# Fitting a minibinder to a helical face of peptidyl-tRNA hydrolase

This site on peptidyl-tRNA hydrolase from Cloeon dipterum asks a binder to cover a greasy surface while accommodating the charges around it. A target helix presents Phe61, Ala65 and Met68, with Leu76 and Val90 nearby. Arg33, Asp34, Glu57, Asp62 and Arg78 all need water or a polar partner.

Target sequence: MALVVRTDLQMKKGKIAAQCCHAAVGCYRQALRDTPELLAKWEMVGEPKIVLKCESELDMFDLHAKAMTLGFNTVLIRDAGHTQVAPGTVTALGVGPGEVESLVKGLKLL

Starting binder, 87 residues: MSDELIREIVDFLEDYGQEIADAIGNMTVRVSIEGDRISASVSANGKSFRESASISDDDSRKRVILRGLLAVFDALQEALREKRRSQ

A model of the two together, with the target as the first chain:
């Protein structure tokens, strides 16, 4: 499972952590519905996650689109706008669980 | 919002969504703005999936595009889920 956060929003550590949690839960819910055998396999190997960064909204949208075309579970996280960012701001992306390495190969670790 | 701006936003979102739909295959994307709603519709396998969001006349061009783009993504994901079930 890949968790991608926008560093261009300059969110503090606590908010970044919360957005990663939203993305992980969103991916879990989608996988439970759509790919339950893949989800069970991922759970059995210890729920591996990587946290990555991207620096633009458009790059995050393009990654989400690419994940869809490659058949990954993918979720965009929209913030409610209570702190640090405007309401409805896309803050994070979750992809997987699955073999996400090729999709996120060019991204840097947070 | 002017009719020209509406047409530009709709054309952009349809073109962006249709490029994704073409990469997936056998999907058609349509976008409309009607009153205070922006809607995306994705047709696949004879079924249609519609997602929409509220907009206001005070919303910036950027905010309207964002809401429309998120509706496009949501409609594409519903259509993709249906396509997988039919395989």
């Amino acid at each position: 499972m890949a968790l991608v956060v926008r560093t261009d929003l300059q969110m503090k550590k606590g908010k970044i952590a919360a957005q990663c949690c939203h993305a992980a839960v969103g991916c879990y819910r989608q996988a439970l519905r759509d790919t339950p055998e893949l989800l069970a396999k991922w759970e059995m190997v210890g729920e591996p996650k990587i946290v990555l960064k991207c620096e633009s909204e458009l790059d995050m949208f393009d990654l989400h689109a690419k994940a869809m075309t490659l058949g990954f579970n993918t979720v965009l996280i929209r913030d409610a706008g209570h702190t640090q960012v405007a309401p409805g701001t896309v803050t994070a992306l979750g992809v997987g669980p699955g073999e996400v390495e090729s999709l996120v190969k060019g991204l840097k670790l947070l | 919002m002017s009719d020209e701006l509406i047409r530009e936003i709709v054309d952009f979102l349809e073109d962006y969504g249709q490029e994704i739909a073409d990469a997936i295959g056998n999907m058609t994307v349509r976008v409309s703005i009607e009153g205070d709603r922006i809607s995306a519709s994705v047709s696949a396998n004879g079924k249609s999936f519609r997602e929409s969001a509220s907009i206001s006349d005070d919303d910036s061009r950027k905010r309207v595009i964002l809401r429309g783009l998120l509706a496009v993504f949501d409609a594409l994901q519903e259509a993709l889920r249906e396509k997988r079930r039919s395989q």

The binder initially lays its second helix across this surface, with support from its first. All structures and outcomes here are computed, with the predicted interface as the basis for judgment, and none is measured. Each step modifies the reference, the best design so far, and only improvements are carried forward.

## Step 1: p.Leu70Arg + p.Asp74Lys

For binding the target, p.Leu70Arg + p.Asp74Lys is predicted to be severely detrimental. In the reference, the binder's Leu70 rests against target Arg78 and Val90, while Asp74 grazes Arg78. The variant has no reliable placement. Bringing two positive charges toward an arginine is a plausible cause, though their effects cannot be separated.

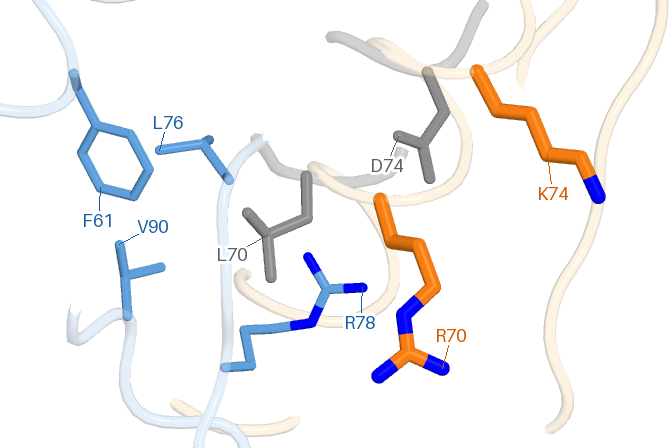
The p.Leu70Arg + p.Asp74Lys sites near target Phe61, Leu76, Arg78 and Val90, with old side chains gray, new ones orange and target residues blue. Only one of the repeated predictions is pictured each time, with dashes for its possible hydrogen bonds; only those that persist from model to model count as bonds in the text.

## Step 2: p.Arg63Asp + p.Arg84Ile

Against the reference, p.Arg63Asp + p.Arg84Ile is predicted to make a far poorer binder. These arginines, near opposite ends of the binder's second helix, hydrogen-bond to the target backbone at Pro87 and Gly71, respectively. Neither replacement side chain can donate such a bond, which may explain why the complex becomes uncertain.

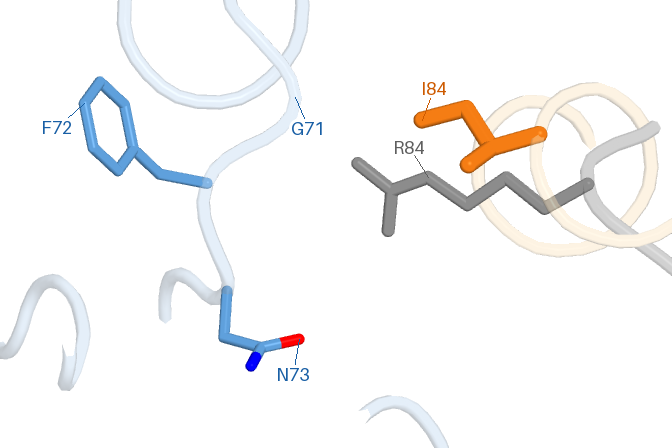
The p.Arg84Ile site by target Gly71, Phe72 and Asn73, with the variant laid onto the earlier pose.

## Step 3: p.Leu70Arg + p.Glu78Gly

With p.Leu70Arg + p.Glu78Gly, the binder is expected to bind much worse. Again no convincing complex emerges. The binder's Glu78 has no persistent target contact, but glycine could loosen its helix. The feature shared with step 1 is arginine replacing a leucine beside target Arg78 and Val90, which casts suspicion on that substitution without isolating it.

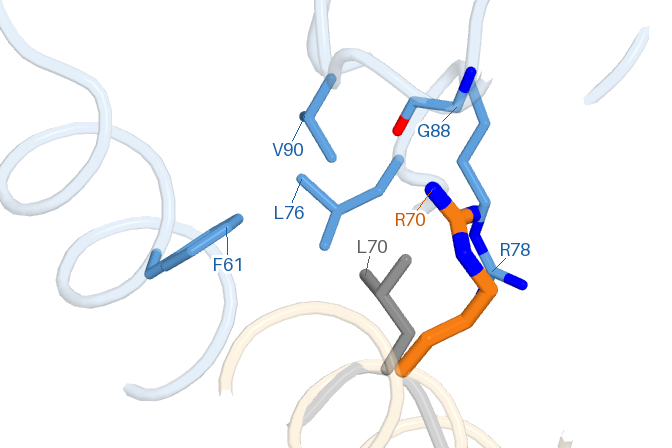
The p.Leu70Arg site near target Phe61, Arg78 and Val90, with the variant superposed on the earlier pose.

## Step 4: p.Ile24Val + p.Leu76Ala

Modelling estimates that p.Ile24Val + p.Leu76Ala diminishes binding. On the binder's first helix, valine keeps the contact isoleucine makes with target Thr69. On the second, alanine gives up Leu76's glancing touch on target Met68. Little changes in the contacts, so the cost may lie in thinner nonpolar packing, either at the interface or within the binder.

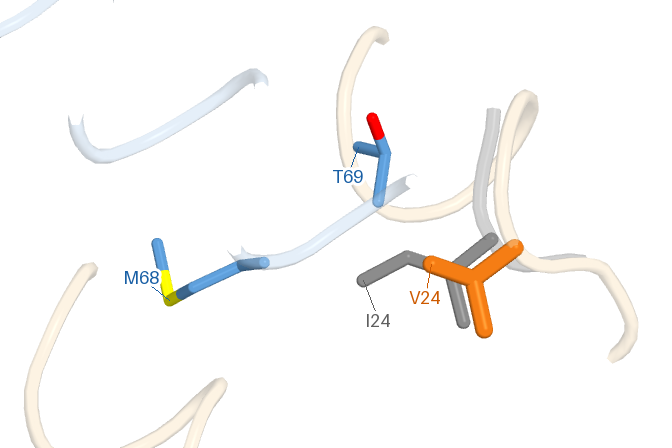
The p.Ile24Val site beside target Met68 and Thr69.

## Step 5: p.Arg81Asn

Relative to the reference, p.Arg81Asn is likely to be highly detrimental to binding. The binder's Arg81 lies against target Arg33 and Asp34, accepting the nearby positive charge while forming a salt bridge with the aspartate. The shorter asparagine hardly reaches either.

The binder's Arg84 picks up a bridge to Asp34, but Phe73 and Gln77 both lose contact with target Met68, and Gln77 loses its hydrogen bond to the backbone of target Thr74. The long side chain seems to help seat this whole stretch of helix.

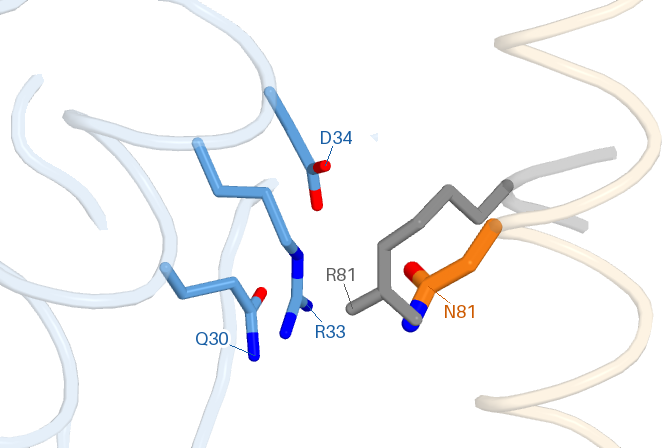
The p.Arg81Asn site with target Gln30, Arg33 and Asp34.

## Step 6: p.Gln77Pro

In the prediction, p.Gln77Pro greatly weakens the association, leaving no dependable binding geometry. The binder's Gln77 does two jobs, leaning on target Met68 and hydrogen-bonding to the Thr74 backbone. Proline cannot reproduce that bond and, lacking a backbone NH, probably distorts the helix as well.

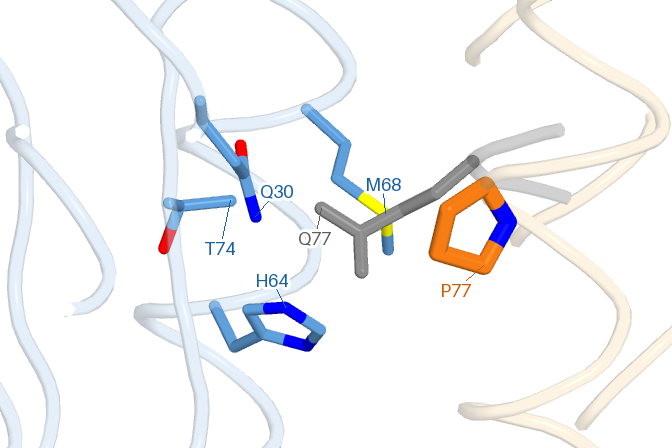
The p.Gln77Pro site among target Gln30, His64, Met68 and Thr74.

## Step 7: p.Leu80Tyr

The computed effect of p.Leu80Tyr on binding is strongly detrimental. Leucine at this position on the binder's second helix nestles against target Met68. With tyrosine, the binder finds no trustworthy position. I would infer that the space suits a compact aliphatic group better than a long, rigid ring with a polar tip.

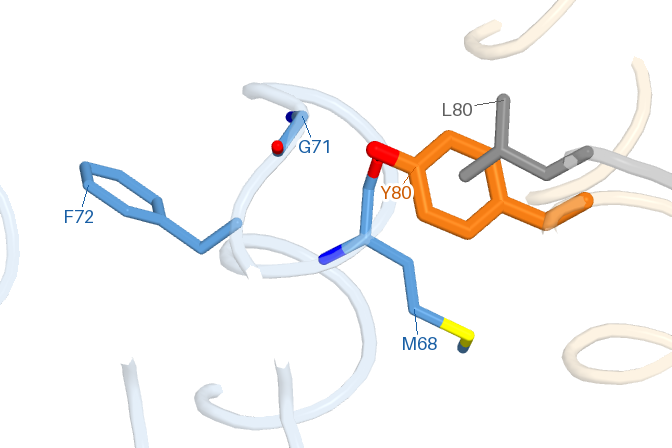
The p.Leu80Tyr site near target Met68, Gly71 and Phe72.

## Step 8: p.Ser52Thr + p.Leu66Tyr

Compared with the reference, p.Ser52Thr + p.Leu66Tyr is predicted to give a better binder. Where the binder's Leu66 meets only target Phe61, tyrosine also reaches Glu57, and the binder's Ile20 gains contact with target Thr69. A ring with a hydroxyl plausibly suits this border between nonpolar and charged surface.

Position 52, on the binder's third strand, stays clear of the target as either residue. Tyrosine is thus the likelier contributor, although it is not tested alone. Both substitutions enter the reference.

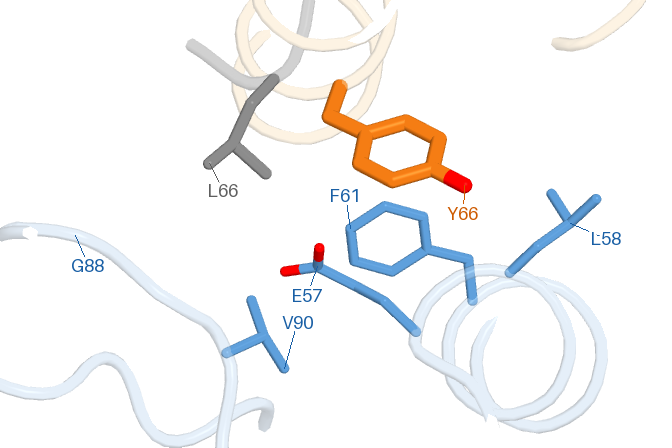
The p.Leu66Tyr site with target Glu57, Leu58, Phe61 and Val90.

## Step 9: p.Arg67Leu + p.Phe73Tyr

If p.Arg67Leu + p.Phe73Tyr is introduced, predicted binding is far worse, and the arrangement of the partners is unresolved. The binder's Arg67 only skims target Pro87, whereas Phe73 is surrounded by target Phe61, His64, Ala65, Met68 and Leu76. An added hydroxyl might be crowded or left without a partner there, but the loss of arginine could also matter.

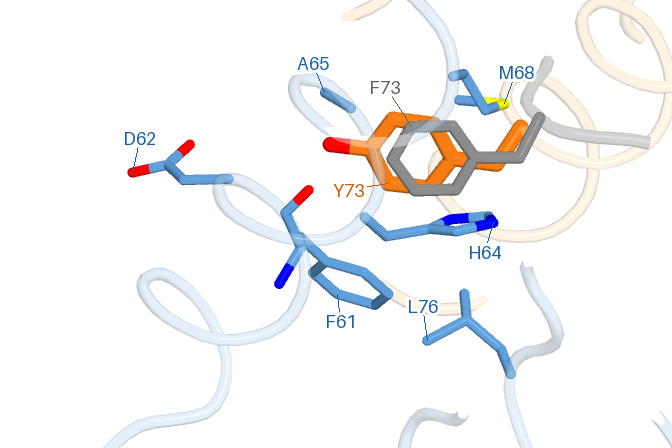
The p.Phe73Tyr site among target Phe61, His64, Ala65, Met68 and Leu76.

## Step 10: p.Leu69Met

The calculation indicates that p.Leu69Met boosts binding. Methionine retains the leucine's contact with target Phe61 and extends to Leu58, presumably because its longer, flexible chain can follow the nonpolar surface. The gain comes despite the loss of a hydrogen bond between the binder's Tyr16 and target Asp62. Met69 is carried forward.

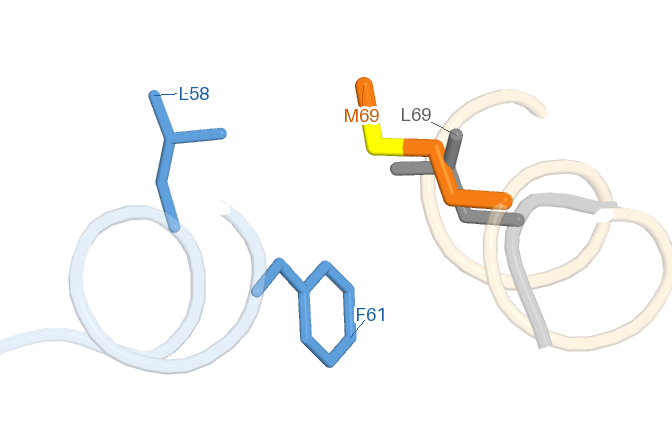
The p.Leu69Met site against target Leu58 and Phe61.

## Step 11: p.Arg67Phe + p.Asp74Glu

Next to the reference, p.Arg67Phe + p.Asp74Glu is likely to be very damaging to binding. By now the binder's Asp74 forms a salt bridge with target Arg78. Glutamate has the same charge but holds no lasting contact, while Phe67 trades arginine's faint touch on target Pro87 for one on Arg78.

The binder shifts, separating its Tyr66 from target Leu58 and its Leu80 from Met68. Either substitution could drive that movement, but keeping a charge evidently does not guarantee keeping its salt bridge.

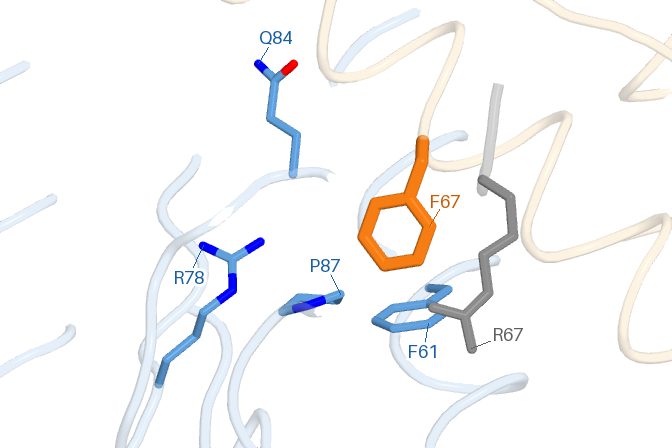
The p.Arg67Phe site near target Phe61, Arg78, Gln84 and Pro87, with the old binder laid onto the new pose.

## Step 12: p.Leu70Trp

On its own, p.Leu70Trp sharply weakens the modelled association. The binder's Leu70 now fits against target Phe61, Arg78 and Val90, and with tryptophan no well-defined complex remains. Together with the arginine variants, this suggests a confined space that wants a nonpolar side chain of moderate size.

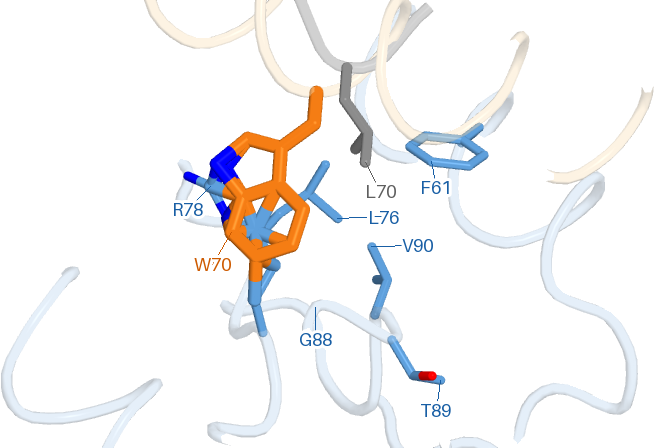
The p.Leu70Trp site among target Phe61, Leu76, Arg78 and Val90.

## Step 13: p.Ile20Lys + p.Ala23Val

As far as predicted binding goes, p.Ile20Lys + p.Ala23Val is heavily detrimental. On the binder's first helix, Ile20 covers target Ala65 and Ala23 sits against Thr69. The variant cannot be placed with confidence. Lysine may bring charge into a nonpolar contact, and valine may crowd a close approach, with either or both responsible.

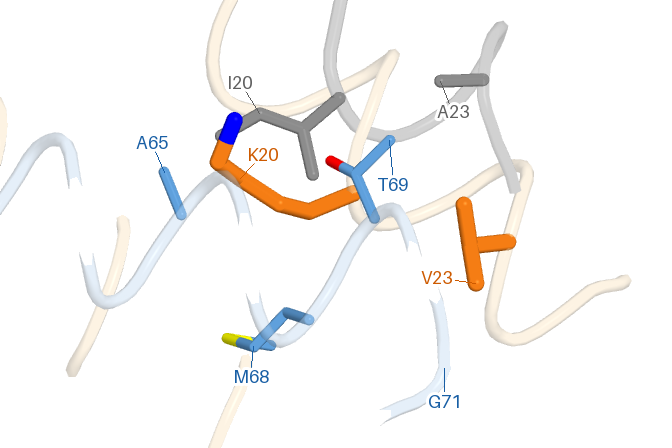
The p.Ile20Lys + p.Ala23Val sites near target Ala65, Met68, Thr69 and Gly71.

## Step 14: p.Gln77Tyr

Against the reference, p.Gln77Tyr is expected to leave a poorer binder. Tyrosine does find partners, contacting target Gln30 and hydrogen-bonding to Asp34, and the binder's Tyr16 regains its bond to target Asp62. However, glutamine's contacts with target Met68 and the Thr74 backbone disappear, and the binder's Phe73 also loses Met68. The new peripheral interactions apparently do not repay those central losses.

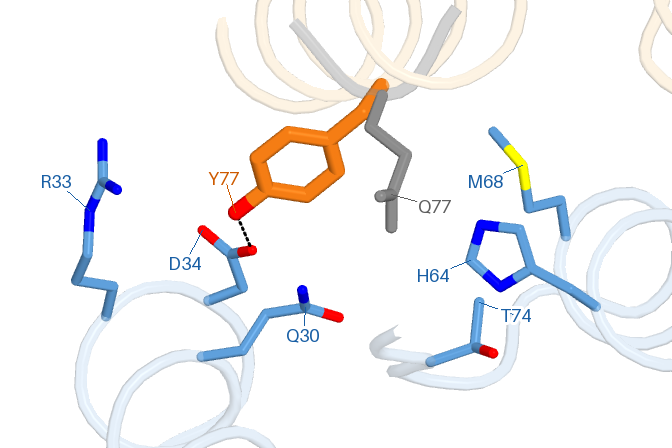
The p.Gln77Tyr site with target Gln30, Asp34, Met68 and Thr74.

## Step 15: p.Ala53Glu + p.Leu80Ile

Given p.Ala53Glu + p.Leu80Ile, the binder is predicted to bind better. Ala53, on its third strand, has no regular contact with the target, but glutamate reaches target Arg78 and forms a salt bridge. Isoleucine preserves leucine's contact with target Met68, consistent with a preference for compact aliphatic groups there. The bridge is the visible gain, though isoleucine's shape may contribute. Both substitutions are kept.

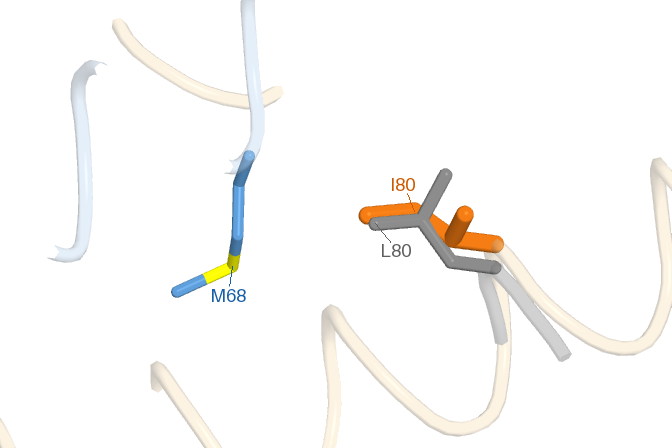
The p.Leu80Ile site beside target Met68.

## Step 16: p.Phe73Leu + p.Arg84Gln

Modelling suggests that p.Phe73Leu + p.Arg84Gln reduces binding. Leucine still meets target Phe61, His64, Ala65 and Met68, but falls short of Leu76. Glutamine retains none of Arg84's interactions, which now comprise a salt bridge to target Asp34 and hydrogen bonds to Asn73 and the Gly71 backbone. Both losses could plausibly account for the decline.

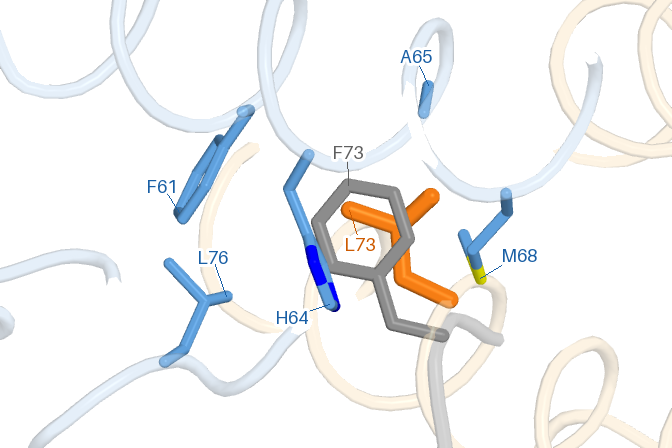
The p.Phe73Leu site among target Phe61, His64, Ala65, Met68 and Leu76.

## The resulting design

The best design comes from step 15 and carries p.Ser52Thr + p.Ala53Glu + p.Leu66Tyr + p.Leu69Met + p.Leu80Ile. Its interface is modelled with confidence, and its predicted binding is far better than that of the starting design.

Final binder: MSDELIREIVDFLEDYGQEIADAIGNMTVRVSIEGDRISASVSANGKSFRETESISDDDSRKRVIYRGMLAVFDALQEAIREKRRSQ

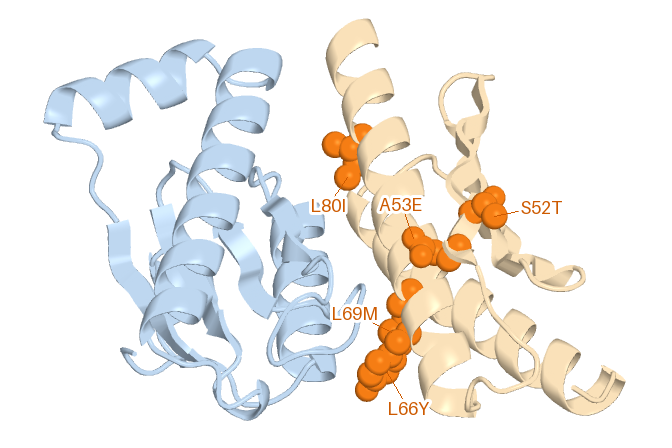
The final complex, with the target pale blue, the binder pale orange and side chains that differ from the start as orange spheres.

## What this target wants

The predictions favor a closely fitted nonpolar center on the binder's second helix. Phe73 spans the patch from target Phe61 to Leu76, flanked by moderately sized aliphatic groups, Leu70 and Ile80. The room to grow lies toward target Glu57 and Leu58, which the binder's Tyr66 and Met69 exploit. On the first helix, Ile20, Ala23 and Ile24 supply nonpolar cover for target Ala65, Thr69 and Met68.

Around that center, the predictions favor polar side chains with the right reach. The binder's Gln77 bonds to the target Thr74 backbone, Arg81 lies along target Arg33, Arg84 engages target Asp34, Gly71 and Asn73, and Glu53 pairs with target Arg78.

They disfavor large aromatics at binder positions 70 and 80, proline or tyrosine at 77, and a short asparagine at 81. Less certainly, because these changes come in pairs, they argue against replacing Phe73, adding positive charge near target Arg78, or putting lysine at binder position 20. New contacts appear most useful when the packing on target Phe61 and Met68 stays intact.